# Substitutions in a minibinder against a nucleotidyltransferase family protein

The target was a nucleotidyltransferase family protein from an Acidimicrobiaceae bacterium.

Target sequence: MEMRGSWFGGRPSTISRGSTSDAERVTYARVLLVIDLLEFLAGWDLSDGMIDTIDTVEVDRHLSVVTEHRLTGVLLAAMRAGEVEVDRPEVVVEAHEWALTHARLLDTAMLESVEILLDADITPCLLKGLAIARLLPESDERISADIDLLVPTDRLDDAASALEAVGATRSQPAMSPDWERRFAPSVTIGWRTGTELNLHRTLAPGPYGHLVDLDELAASTVTVEVDGIDVLTLRPELHLVHAALHIALGGVEPRLGDVRDLALLLERTNLDVDRVMRSIVRSGAEAPAAVGFAVAGSIGARHPIIDWAEAHRPRSRDRRLLASYADRDGRVRRQALASLTVVPWHDKPALLRSLTSRRRG

Starting binder: MRRSEVLEVILEQLKSLAEKADKEDFEKFLKLFKEFAKIFDEYDEVDDSSDDEEKADELYSKATKIFEKMFDLLSKYYKER

Predicted complex (target, then binder):
Amino acid sequence: MEMRGSWFGGRPSTISRGSTSDAERVTYARVLLVIDLLEFLAGWDLSDGMIDTIDTVEVDRHLSVVTEHRLTGVLLAAMRAGEVEVDRPEVVVEAHEWALTHARLLDTAMLESVEILLDADITPCLLKGLAIARLLPESDERISADIDLLVPTDRLDDAASALEAVGATRSQPAMSPDWERRFAPSVTIGWRTGTELNLHRTLAPGPYGHLVDLDELAASTVTVEVDGIDVLTLRPELHLVHAALHIALGGVEPRLGDVRDLALLLERTNLDVDRVMRSIVRSGAEAPAAVGFAVAGSIGARHPIIDWAEAHRPRSRDRRLLASYADRDGRVRRQALASLTVVPWHDKPALLRSLTSRRRG
Amino acid sequence: MRRSEVLEVILEQLKSLAEKADKEDFEKFLKLFKEFAKIFDEYDEVDDSSDDEEKADELYSKATKIFEKMFDLLSKYYKER
């Protein structure tokens, strides 16, 4: 129990300080802390996940944050398993049914975008939630809010143009040409029915954008079926690496649904560990990958890759890079120097030039 | 003379600034670069030895503050590209 709280800023000292109040003779109620609920849901049904007793979930207090972390499906599953009590369970059911309706709209919009890209001779590869939902067959608990497609790096602008030709809009009308073409992992497209579509040029944020050879990647995909149509996606090993790096380099407050995806990939897919480790080592991404895998361990996942991650000792340069991604302010300038110390020599000039011009947007 | 790869990349920008920047900004960048280079060379040596992480962190922090000023000068002349 106590082990689970330490990774997310510590378990709050409970609590209701009812011991400092003499109101207990009338009613005594223990208020469930949001952080405790989120940790319980993120780790639900994992090997070392929290399996015991949390206080009753109060919809009016908790559901908004659970939804924000995309854990309503997990809450519903735990509720139906009898492992959590909810004061208004019918509201949780209704919220999840609306989320599933949205997911069907995403599937349709995704398939339309794939067809358009294929007609333009661009083969996309499905990423993140829509793909992971199909790779983890008992995960109807998952909520997807966006479409994520990987395209060949040199076809990113062509892919965006093909979608724009049929009415899509870029969310950033004036693109920073150097940063987004060279080092940003994706561009964002406003797509049909108000959905967000992210076109990815690489699997890694920051300076690790060379994690995987994209031509080799295109030859090493698998398919998943969406509405009777085969859609290309990555092997679970590459989804795993992508998820770990996204957690480590994406910001200081990862969405716990994303942490859970990583944990489920580790525990419930048959991973080729050598393939995972080769991908990480090839791009020099051991330090951020270890951070991501350790976060999955902190919510209760167990796997030999997590053991490796928890034992990993980062280089000083990598530690400083990771700190620059955790910093709330001045992120671009601090990330620039840290990135220059990590990237190979042949990338340093392009990185510096792109970073100094990216603020134009 | 030995020079880190980071210093060489920043030095390449000095050539571009000599062509584009007014004299005041060019001289400011050059002064900042000299200060940065001194601190960053010392940082590289301490970091390579791995013996004194507190010293390396202190030097890196000082270098970062100077780098931020150089970054702002570079951004002034490259935003319009």
């Amino acid at each position: 129990m106590e082990m689970r709280g330490s990774w997310f800023g510590g378990r709050p000292s409970t609590i209701s300080r009812g011991s400092t109040s003499d109101a207990e003779r009338v009613t005594y109620a223990r208020v469930l802390l949001v952080i405790d609920l989120l940790e319980f849901l993120a780790g639900w049904d994992l090997s070392d996940g929290m399996i015991d007793t949390i206080d009753t979930v109060e919809v009016d207090r908790h559901l908004s944050v659970v939804t924000e972390h995309r854990l309503t499906g997990v809450l519903l599953a735990a509720m139906r398993a009898g492992e959590v009590e909810v004061d208004r369970p019918e509201v949780v059911v209704e919220a999840h049914e609306w989320a599933l309706t949205h997911a069907r709209l995403l599937d349709t919009a995704m398939l339309e975008s794939v067809e358009i890209l294929l007609d333009a001779d661009i083969t996309p590869c499905l990423l993140k939630g829509l793909a992971i939902a199909r790779l983890l067959p008992e995960s109807d608990e998952r909520i997807s809010a966006d479409i994520d497609l990987l395209v060949p790096t040199d076809r990113l602008d062509d892919a965006a143009s093909a979608l724009e030709a049929v009415g899509a809009t870029r969310s950033q009308p004036a693109m920073s040409p150097d940063w987004e073409r060279r080092f940003a992992p994706s561009v964002t497209i406003g797509w049909r029915t108000g959905t967000e579509l992210n076109l990815h040029r690489t699997l890694a944020p920051g300076p690790y954008g060379h994690l995987v050879d994209l031509d080799e990647l295109a030859a090493s995909t698998v398919t998943v079926e969406v509405d009777g149509i085969d859609v290309l996606t990555l092997r679970p090993e590459l989804h795993l690496v992508h998820a770990a790096l996204h957690i480590a380099l994406g910001g200081v407050e990862p969405r716990l649904g994303d942490v859970r995806d990583l944990a489920l990939l580790l525990e419930r897919t048959n991973l080729d560990v050598d393939r995972v480790m080769r991908s990480i080592v090839r791009s020099g991404a051991e330090a951020p990958a270890a951070v991501g895998f350790a976060v999955a361990g902190s919510i209760g996942a167990r796997h030999p890759i997590i053991d490796w991650a928890e034992a990993h000792r980062p280089r000083s340069r990598d530690r400083r890079l990771l700190a620059s991604y955790a910093d709330r302010d001045g992120r671009v300038r601090r990330q620039a120097l840290a990135s220059l110390t990590v990237v190979p020599w042949h990338d340093k000039p392009a990185l510096l030039r792109s970073l100094t011009s990216r603020r134009r947007g | 003379m030995r020079r880190s790869e980071v210093l060489e990349v920043i030095l390449e920008q000095l050539k571009s600034l000599a062509e584009k920047a007014d004299k005041e900004d060019f001289e400011k960048f050059l002064k900042l670069f000299k200060e940065f280079a001194k601190i960053f060379d010392e940082y590289d040596e301490v970091d390579d030895s791995s013996d004194d992480e507190e010293k390396a962190d202190e030097l890196y922090s000082k270098a970062t503050k100077i780098f931020e000023k150089m970054f702002d000068l570079l951004s002034k002349y490259y935003k319009e590209r």

All structures and outcomes below were computed, and none was tested in the laboratory.

## Trial 1: E8L and L30M

The starting binder was the first template, the design to be modified and compared against. Its Glu8, in helix 1, lay against target Trp345, while Leu30, in helix 2, had no stable contact. Predicted affinity was lower with E8L and L30M, and both were dropped. The variant could not be placed reliably on the target, so its contacts offered no explanation.

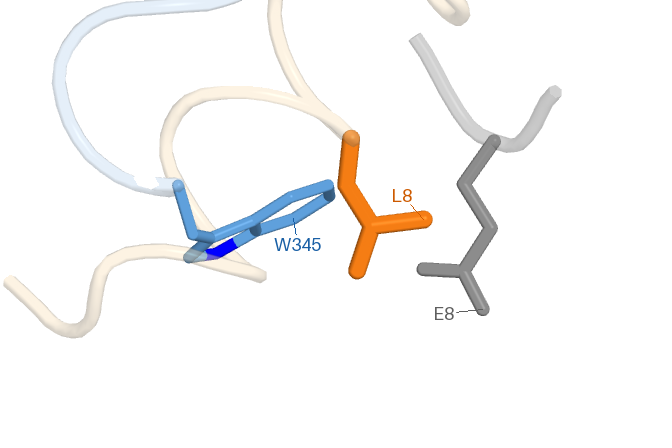
E8L near target Trp345, overlaid on the earlier pose, with the old side chain gray, the new one orange and the target's residues blue. Each close-up shows one of several predicted models, with close polar atoms joined by dashes; the discussion ignores those that don't recur across predictions.

## Trial 2: Y43E and D47L

In binder helix 2, Tyr43 hydrogen-bonded to target Arg320, and Asp47 formed salt bridges with target Arg317 and Arg320. The variant was predicted to bind more weakly and was set aside. Its pose was uncertain. Leucine cannot pair with arginine, and the new glutamate may have been poorly placed to compensate.

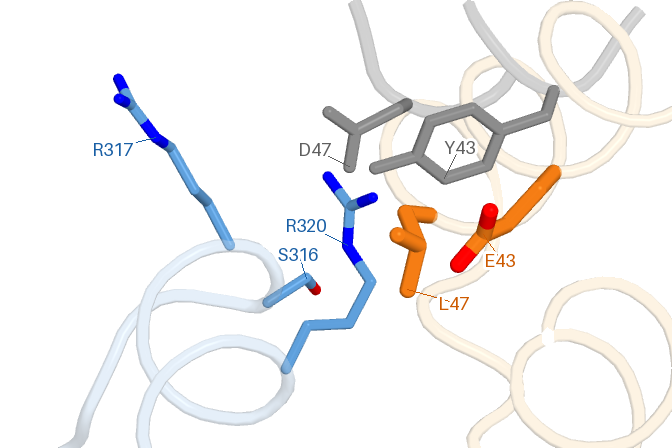
Y43E and D47L beside target Ser316, Arg317 and Arg320.

## Trial 3: Q13D and K79Q

Binder Gln13, in helix 1, rested on target Leu352, whereas Lys79, in helix 3, had no lasting partner. Predicted affinity was lower, so the template stood. No dependable pose emerged, but a short, charged aspartate would plausibly make a poor neighbor for leucine.

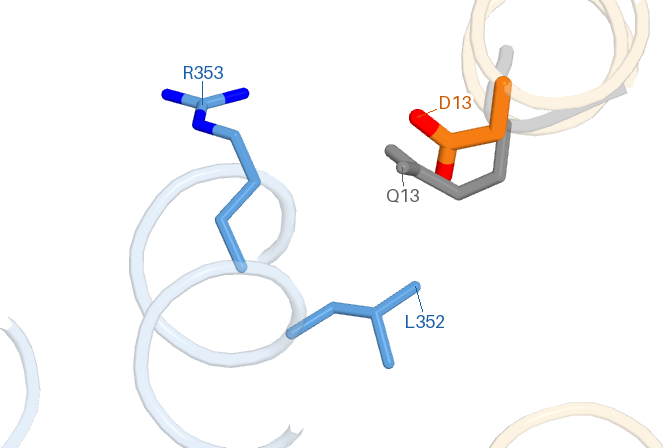
Q13D overlaid on the earlier pose, with target Leu352 and Arg353.

## Trial 4: F36W, F67Y and S75Y

Binder Phe36 touched target Leu337, and Phe67, in helix 3, covered target Ala336, Leu337 and Leu340. Binder Ser75 hydrogen-bonded to the backbone of target Thr356. With all three enlarged, the binder was predicted to bind more weakly, and the substitutions were discarded. Its placement was unresolved, though the nonpolar patch may have had little tolerance for extra bulk or polar groups.

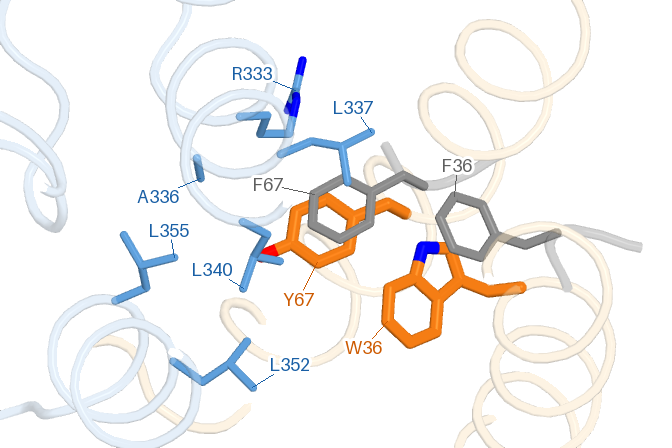
F36W and F67Y among target Ala336, Leu337, Leu340 and their neighbors.

## Trial 5: V9Q, I10G and E68Q

Binder Val9 nestled among target Trp345, Lys348, Pro349 and Leu352, and Ile10 grazed that leucine. Binder Glu68 lay against target Arg333 and paired with Arg334. Lower predicted affinity left the template unchanged. The variant had no trustworthy pose. Glutamine in a largely nonpolar site, or a helix loosened by glycine, could have contributed.

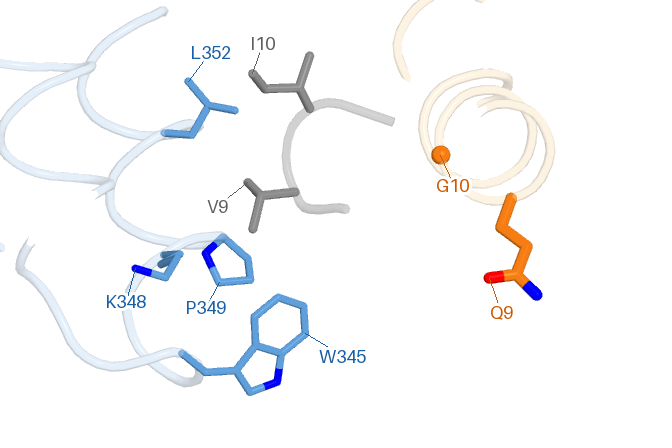
V9Q and I10G overlaid on the earlier pose, with target Trp345, Lys348, Pro349 and Leu352.

## Trial 6: D47Y, F71M and Y78N

Binder Asp47 bridged target Arg317 and Arg320. In helix 3, Phe71 contacted target Arg333, Ala336, Leu355 and Thr356, and Tyr78 brushed target Thr356 and Ser357. This combination was predicted to bind more weakly and was not kept. Without a clear pose, the cost of removing the acid could not be separated from that of removing the rings.

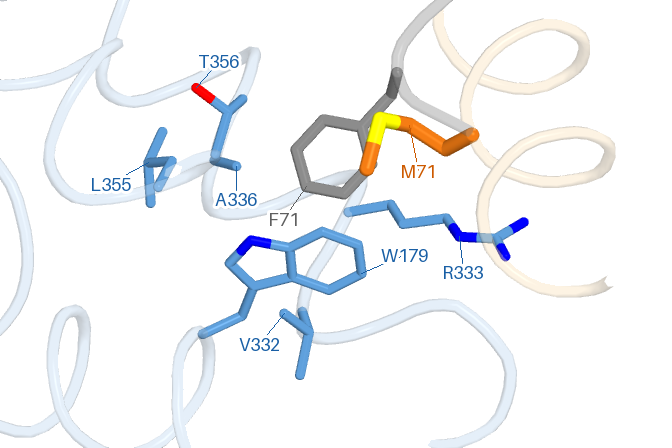
F71M with target Trp179, Arg333, Ala336, Leu355 and Thr356.

## Trial 7: S16R, A63L and T64E

Binder Ser16, in helix 1, had no stable contact. In helix 3, Ala63 and Thr64 only skimmed target Leu337, the threonine also reaching target Arg334. Predicted affinity was higher, and this variant became the template.

Binder Glu64 now formed a salt bridge with target Arg334 and leaned on Leu337, while binder Arg16 and Leu63 made only marginal contact. Elsewhere, binder Phe40 gained packing against target Trp345 and Lys348, and Asp44 paired with target Arg317. Binder Glu68 lost target Arg334, and Phe71 lost target Thr356. The glutamate seemed the likeliest contributor, but it was not tried alone.

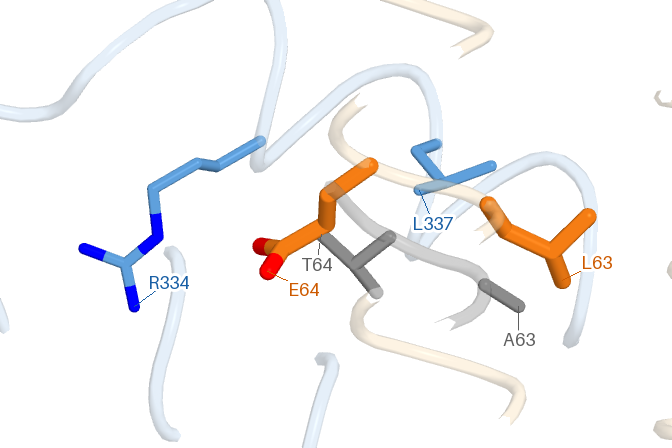
T64E and A63L beside target Arg334 and Leu337.

## Trial 8: Q13R, D44S and D48E

In the new template, Gln13 hydrogen-bonded to target Thr356. Binder Asp44 paired with target Arg317 and hydrogen-bonded to Trp345, while binder Asp48 just reached that arginine. The variant was predicted to bind more weakly and was dropped.

Binder Arg13 kept target Thr356 and added Arg353. However, binder Ser44 only grazed target Trp345, Glu48 had no steady partner, and Asp47 lost its bridge to target Arg320. Weaker charge pairing along helix 2 probably outweighed the gains.

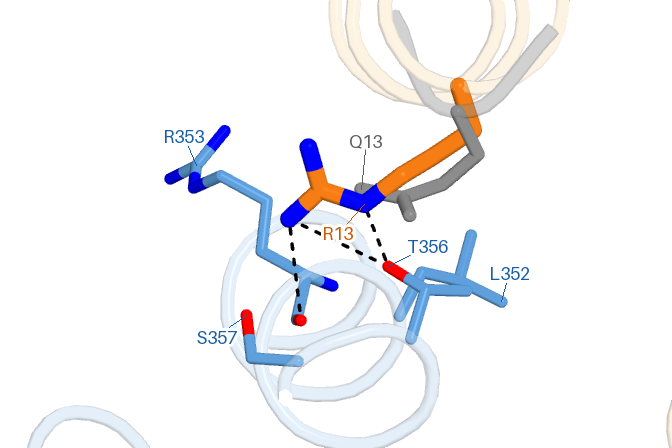
Q13R with target Leu352, Arg353, Thr356 and Ser357.

## Trial 9: E68D and S75E

Binder Glu68 paired with target Arg331 and Arg333, and Ser75 lightly touched the latter. The substituted binder was predicted to bind more tightly and took over as the template.

In a shifted pose, Asp68 bridged target Arg333 and Arg334, and Glu75 also paired with Arg333. Binder Phe67 gained contact with that arginine, although Asp47 lost its bridge to target Arg320. Another acid beside this basic patch plausibly helped, though either substitution could have been responsible.

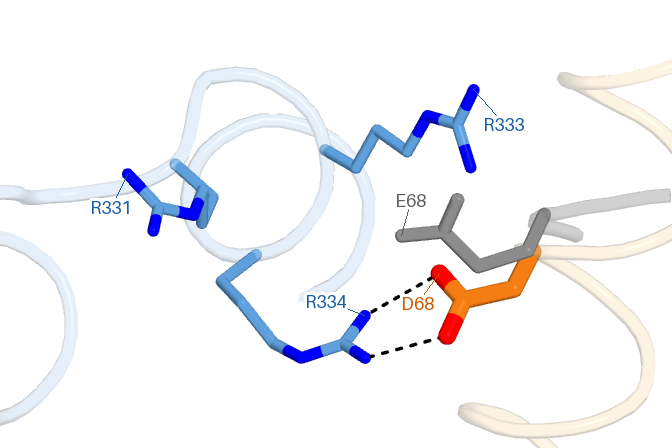
E68D with target Arg331, Arg333 and Arg334.

## Trial 10: E64V and K69Q

Binder Glu64 lay against target Arg334 and Leu337 and formed a salt bridge with the arginine, while Lys69 had no regular contact. Predicted affinity was essentially unchanged, and the template was retained.

Val64 preserved the packing without the charge, and as the pose shifted, binder Asp47 regained target Arg320. Either packing mattered more than charge at position 64, or the recovered bridge offset the lost one.

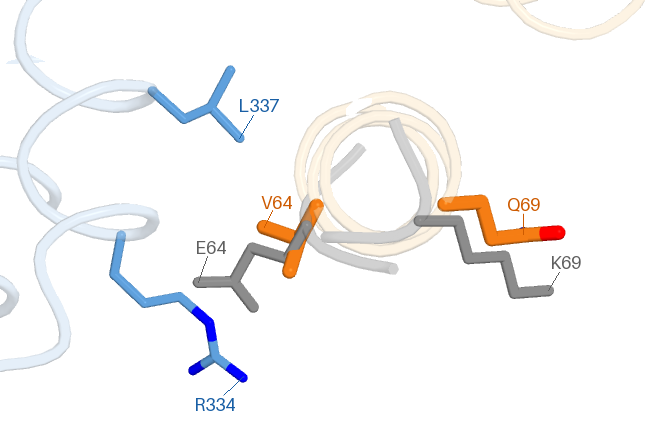
E64V and K69Q, with target Arg334 and Leu337.

## Trial 11: L63M and E75L

Binder Leu63 skimmed target Leu337, and Glu75 paired with target Arg333. Predicted affinity was lower, so neither substitution was kept.

Both new side chains made only glancing contacts, the pose moved, and binder Asp44 lost a backbone hydrogen bond with target Arg317. Together with trial 9, this suggested that an acid was useful at position 75.

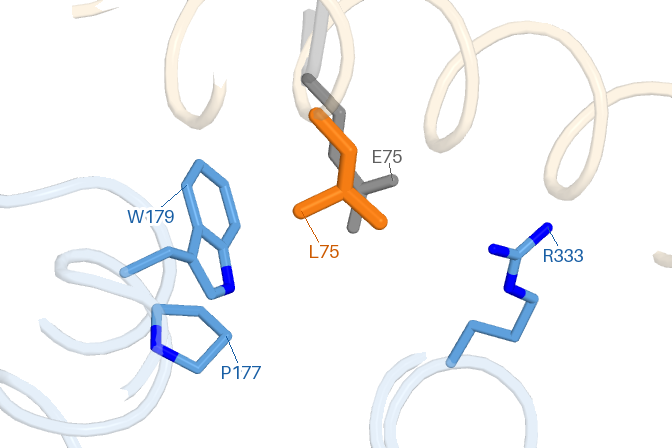
E75L with target Pro177, Trp179 and Arg333.

## Trial 12: R2Y and F71I

Binder Arg2, at the start of helix 1, had no consistent partner, while Phe71 rested on target Trp179 and Arg333. The pair gave higher predicted affinity and entered the template.

Tyr2 settled against target Trp345 and His346, and Ile71 kept both of the phenylalanine's partners. Binder Arg16 gained a hydrogen bond to the backbone of target Thr356, and binder Tyr43 and Asp47 renewed packing and charge pairing, respectively, with target Arg320. The added aromatic contact was a likely reason, although isoleucine may also have improved the fit.

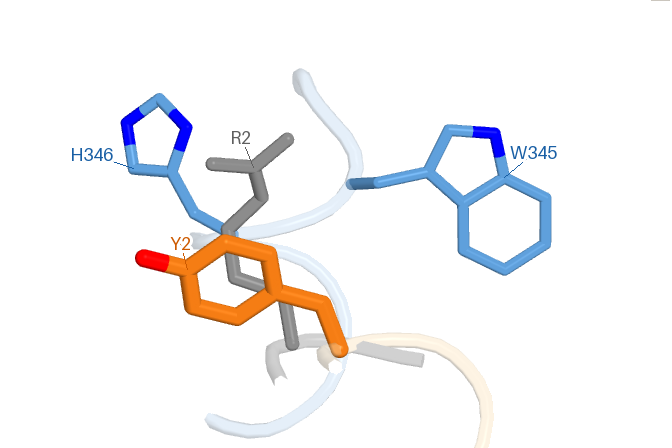
R2Y beside target Trp345 and His346.

## Trial 13: D47Y, D68W and D72Q

Three binder aspartates were replaced. Asp47 had paired with target Arg317 and Arg320, Asp68 with target Arg333 and Arg334, and Asp72 with target Arg333. The variant was predicted to bind about as tightly as the template, which stayed.

In a different pose, Tyr47 lay against target Arg315 and Arg317, Trp68 covered target Arg333 and Ala336, and Gln72 had no stable contact. Aromatic rings can lie along arginine side chains, which may have made up for the lost salt bridges.

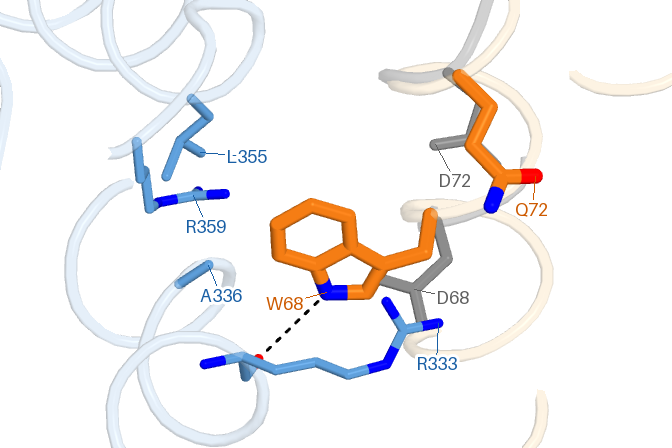
D68W and D72Q with target Arg333, Ala336, Leu355 and Arg359, the old binder overlaid on the new pose.

## Trial 14: F40M, E53D and E80N

Binder Phe40, in helix 2, sat among target Leu340, Thr341, Trp345 and Lys348. Binder Glu53, in helix 3, hydrogen-bonded to target Ser316 and paired with Arg319, while Glu80, in a binder loop, had no lasting contact. Predicted affinity was lower, and the variant was set aside.

The pose shifted, Met40 missed target Lys348, and Asp53 held neither former partner. Aspartate may have been too short, and methionine may have filled the site less well than a ring.

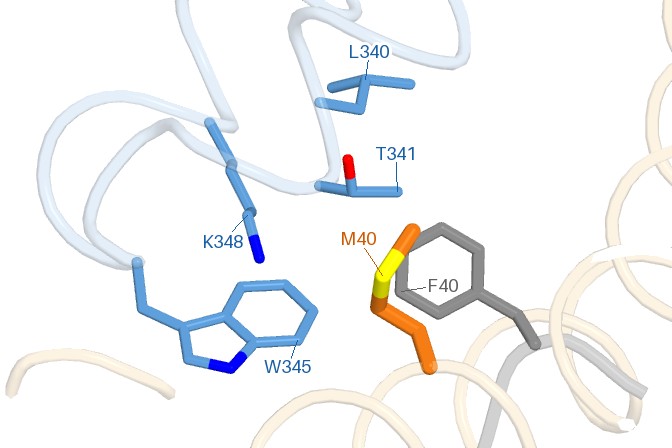
F40M among target Leu340, Thr341, Trp345 and Lys348.

## Trial 15: E53Q, A56D and E64W

Binder Glu53 engaged target Ser316 and Arg319, Ala56 grazed target Arg320, and Glu64 held target Arg334 and Leu337. This variant was predicted to bind far more weakly and was discarded.

Gln53 made only a hydrogen bond to target Arg319, and Trp64 lay against target Arg333, Arg334 and Leu337. Asp56 bridged target Arg317 and Arg320, but the pose moved and binder Arg16 lost its bond to target Thr356. Since valine had been tolerated at position 64, lost charge there seemed an insufficient explanation. Tryptophan's bulk, a neutral position 53 or crowding of acids around Asp56 could each have contributed.

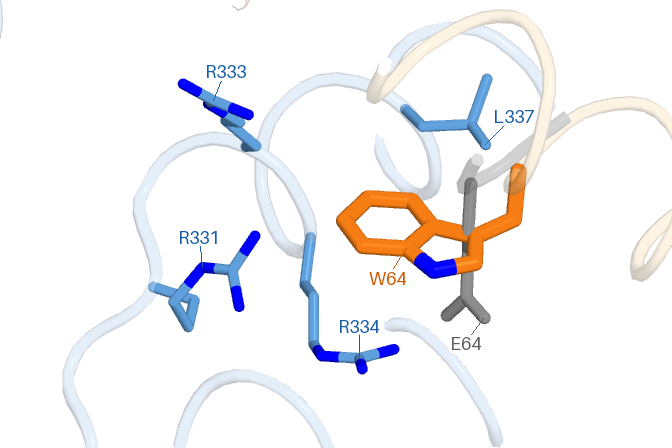
E64W with target Arg331, Arg333, Arg334 and Leu337.

## The resulting binder

The best design came from trial 12 and carried R2Y, S16R, A63L, T64E, E68D, F71I and S75E. Its predicted affinity was far higher than the starting binder's, and its interface was modelled with confidence.

Final sequence: MYRSEVLEVILEQLKRLAEKADKEDFEKFLKLFKEFAKIFDEYDEVDDSSDDEEKADELYSKLEKIFDKMIDLLEKYYKER

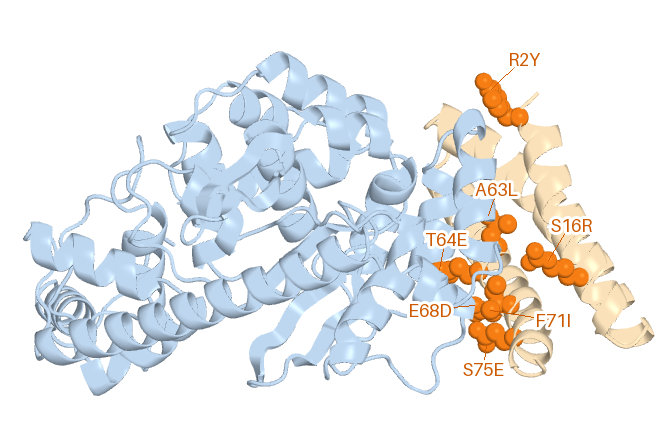
The final complex, with the target pale blue, the binder pale orange and side chains that differ from the start as orange spheres.

## What the predictions favored

The predictions favored acids facing two arginine clusters. Binder Asp44, Asp47, Asp48, Glu53 and Asp57 met target Arg317, Arg319 and Arg320, while binder Glu64, Asp68, Asp72 and Glu75 met target Arg333 and Arg334. Packing sometimes appeared to substitute for charge, as with Val64 or Trp68, but brought no predicted gain.

They also favored nonpolar and aromatic side chains on the target's hydrophobic surfaces. Binder Phe36, Phe40, Tyr60 and Phe67 covered the region around target Leu337 and Leu340. Binder Tyr2, Val6 and Val9 followed the stretch from target Trp345 to Leu352, and Ile71 met target Trp179.

Variants that enlarged Phe36 and Phe67, placed glutamine and glycine at positions 9 and 10, removed the acid at 44 or 75, or shortened or neutralized Glu53 all had lower predicted affinity. Because every trial combined substitutions, these were grounds for caution rather than verdicts on single residues.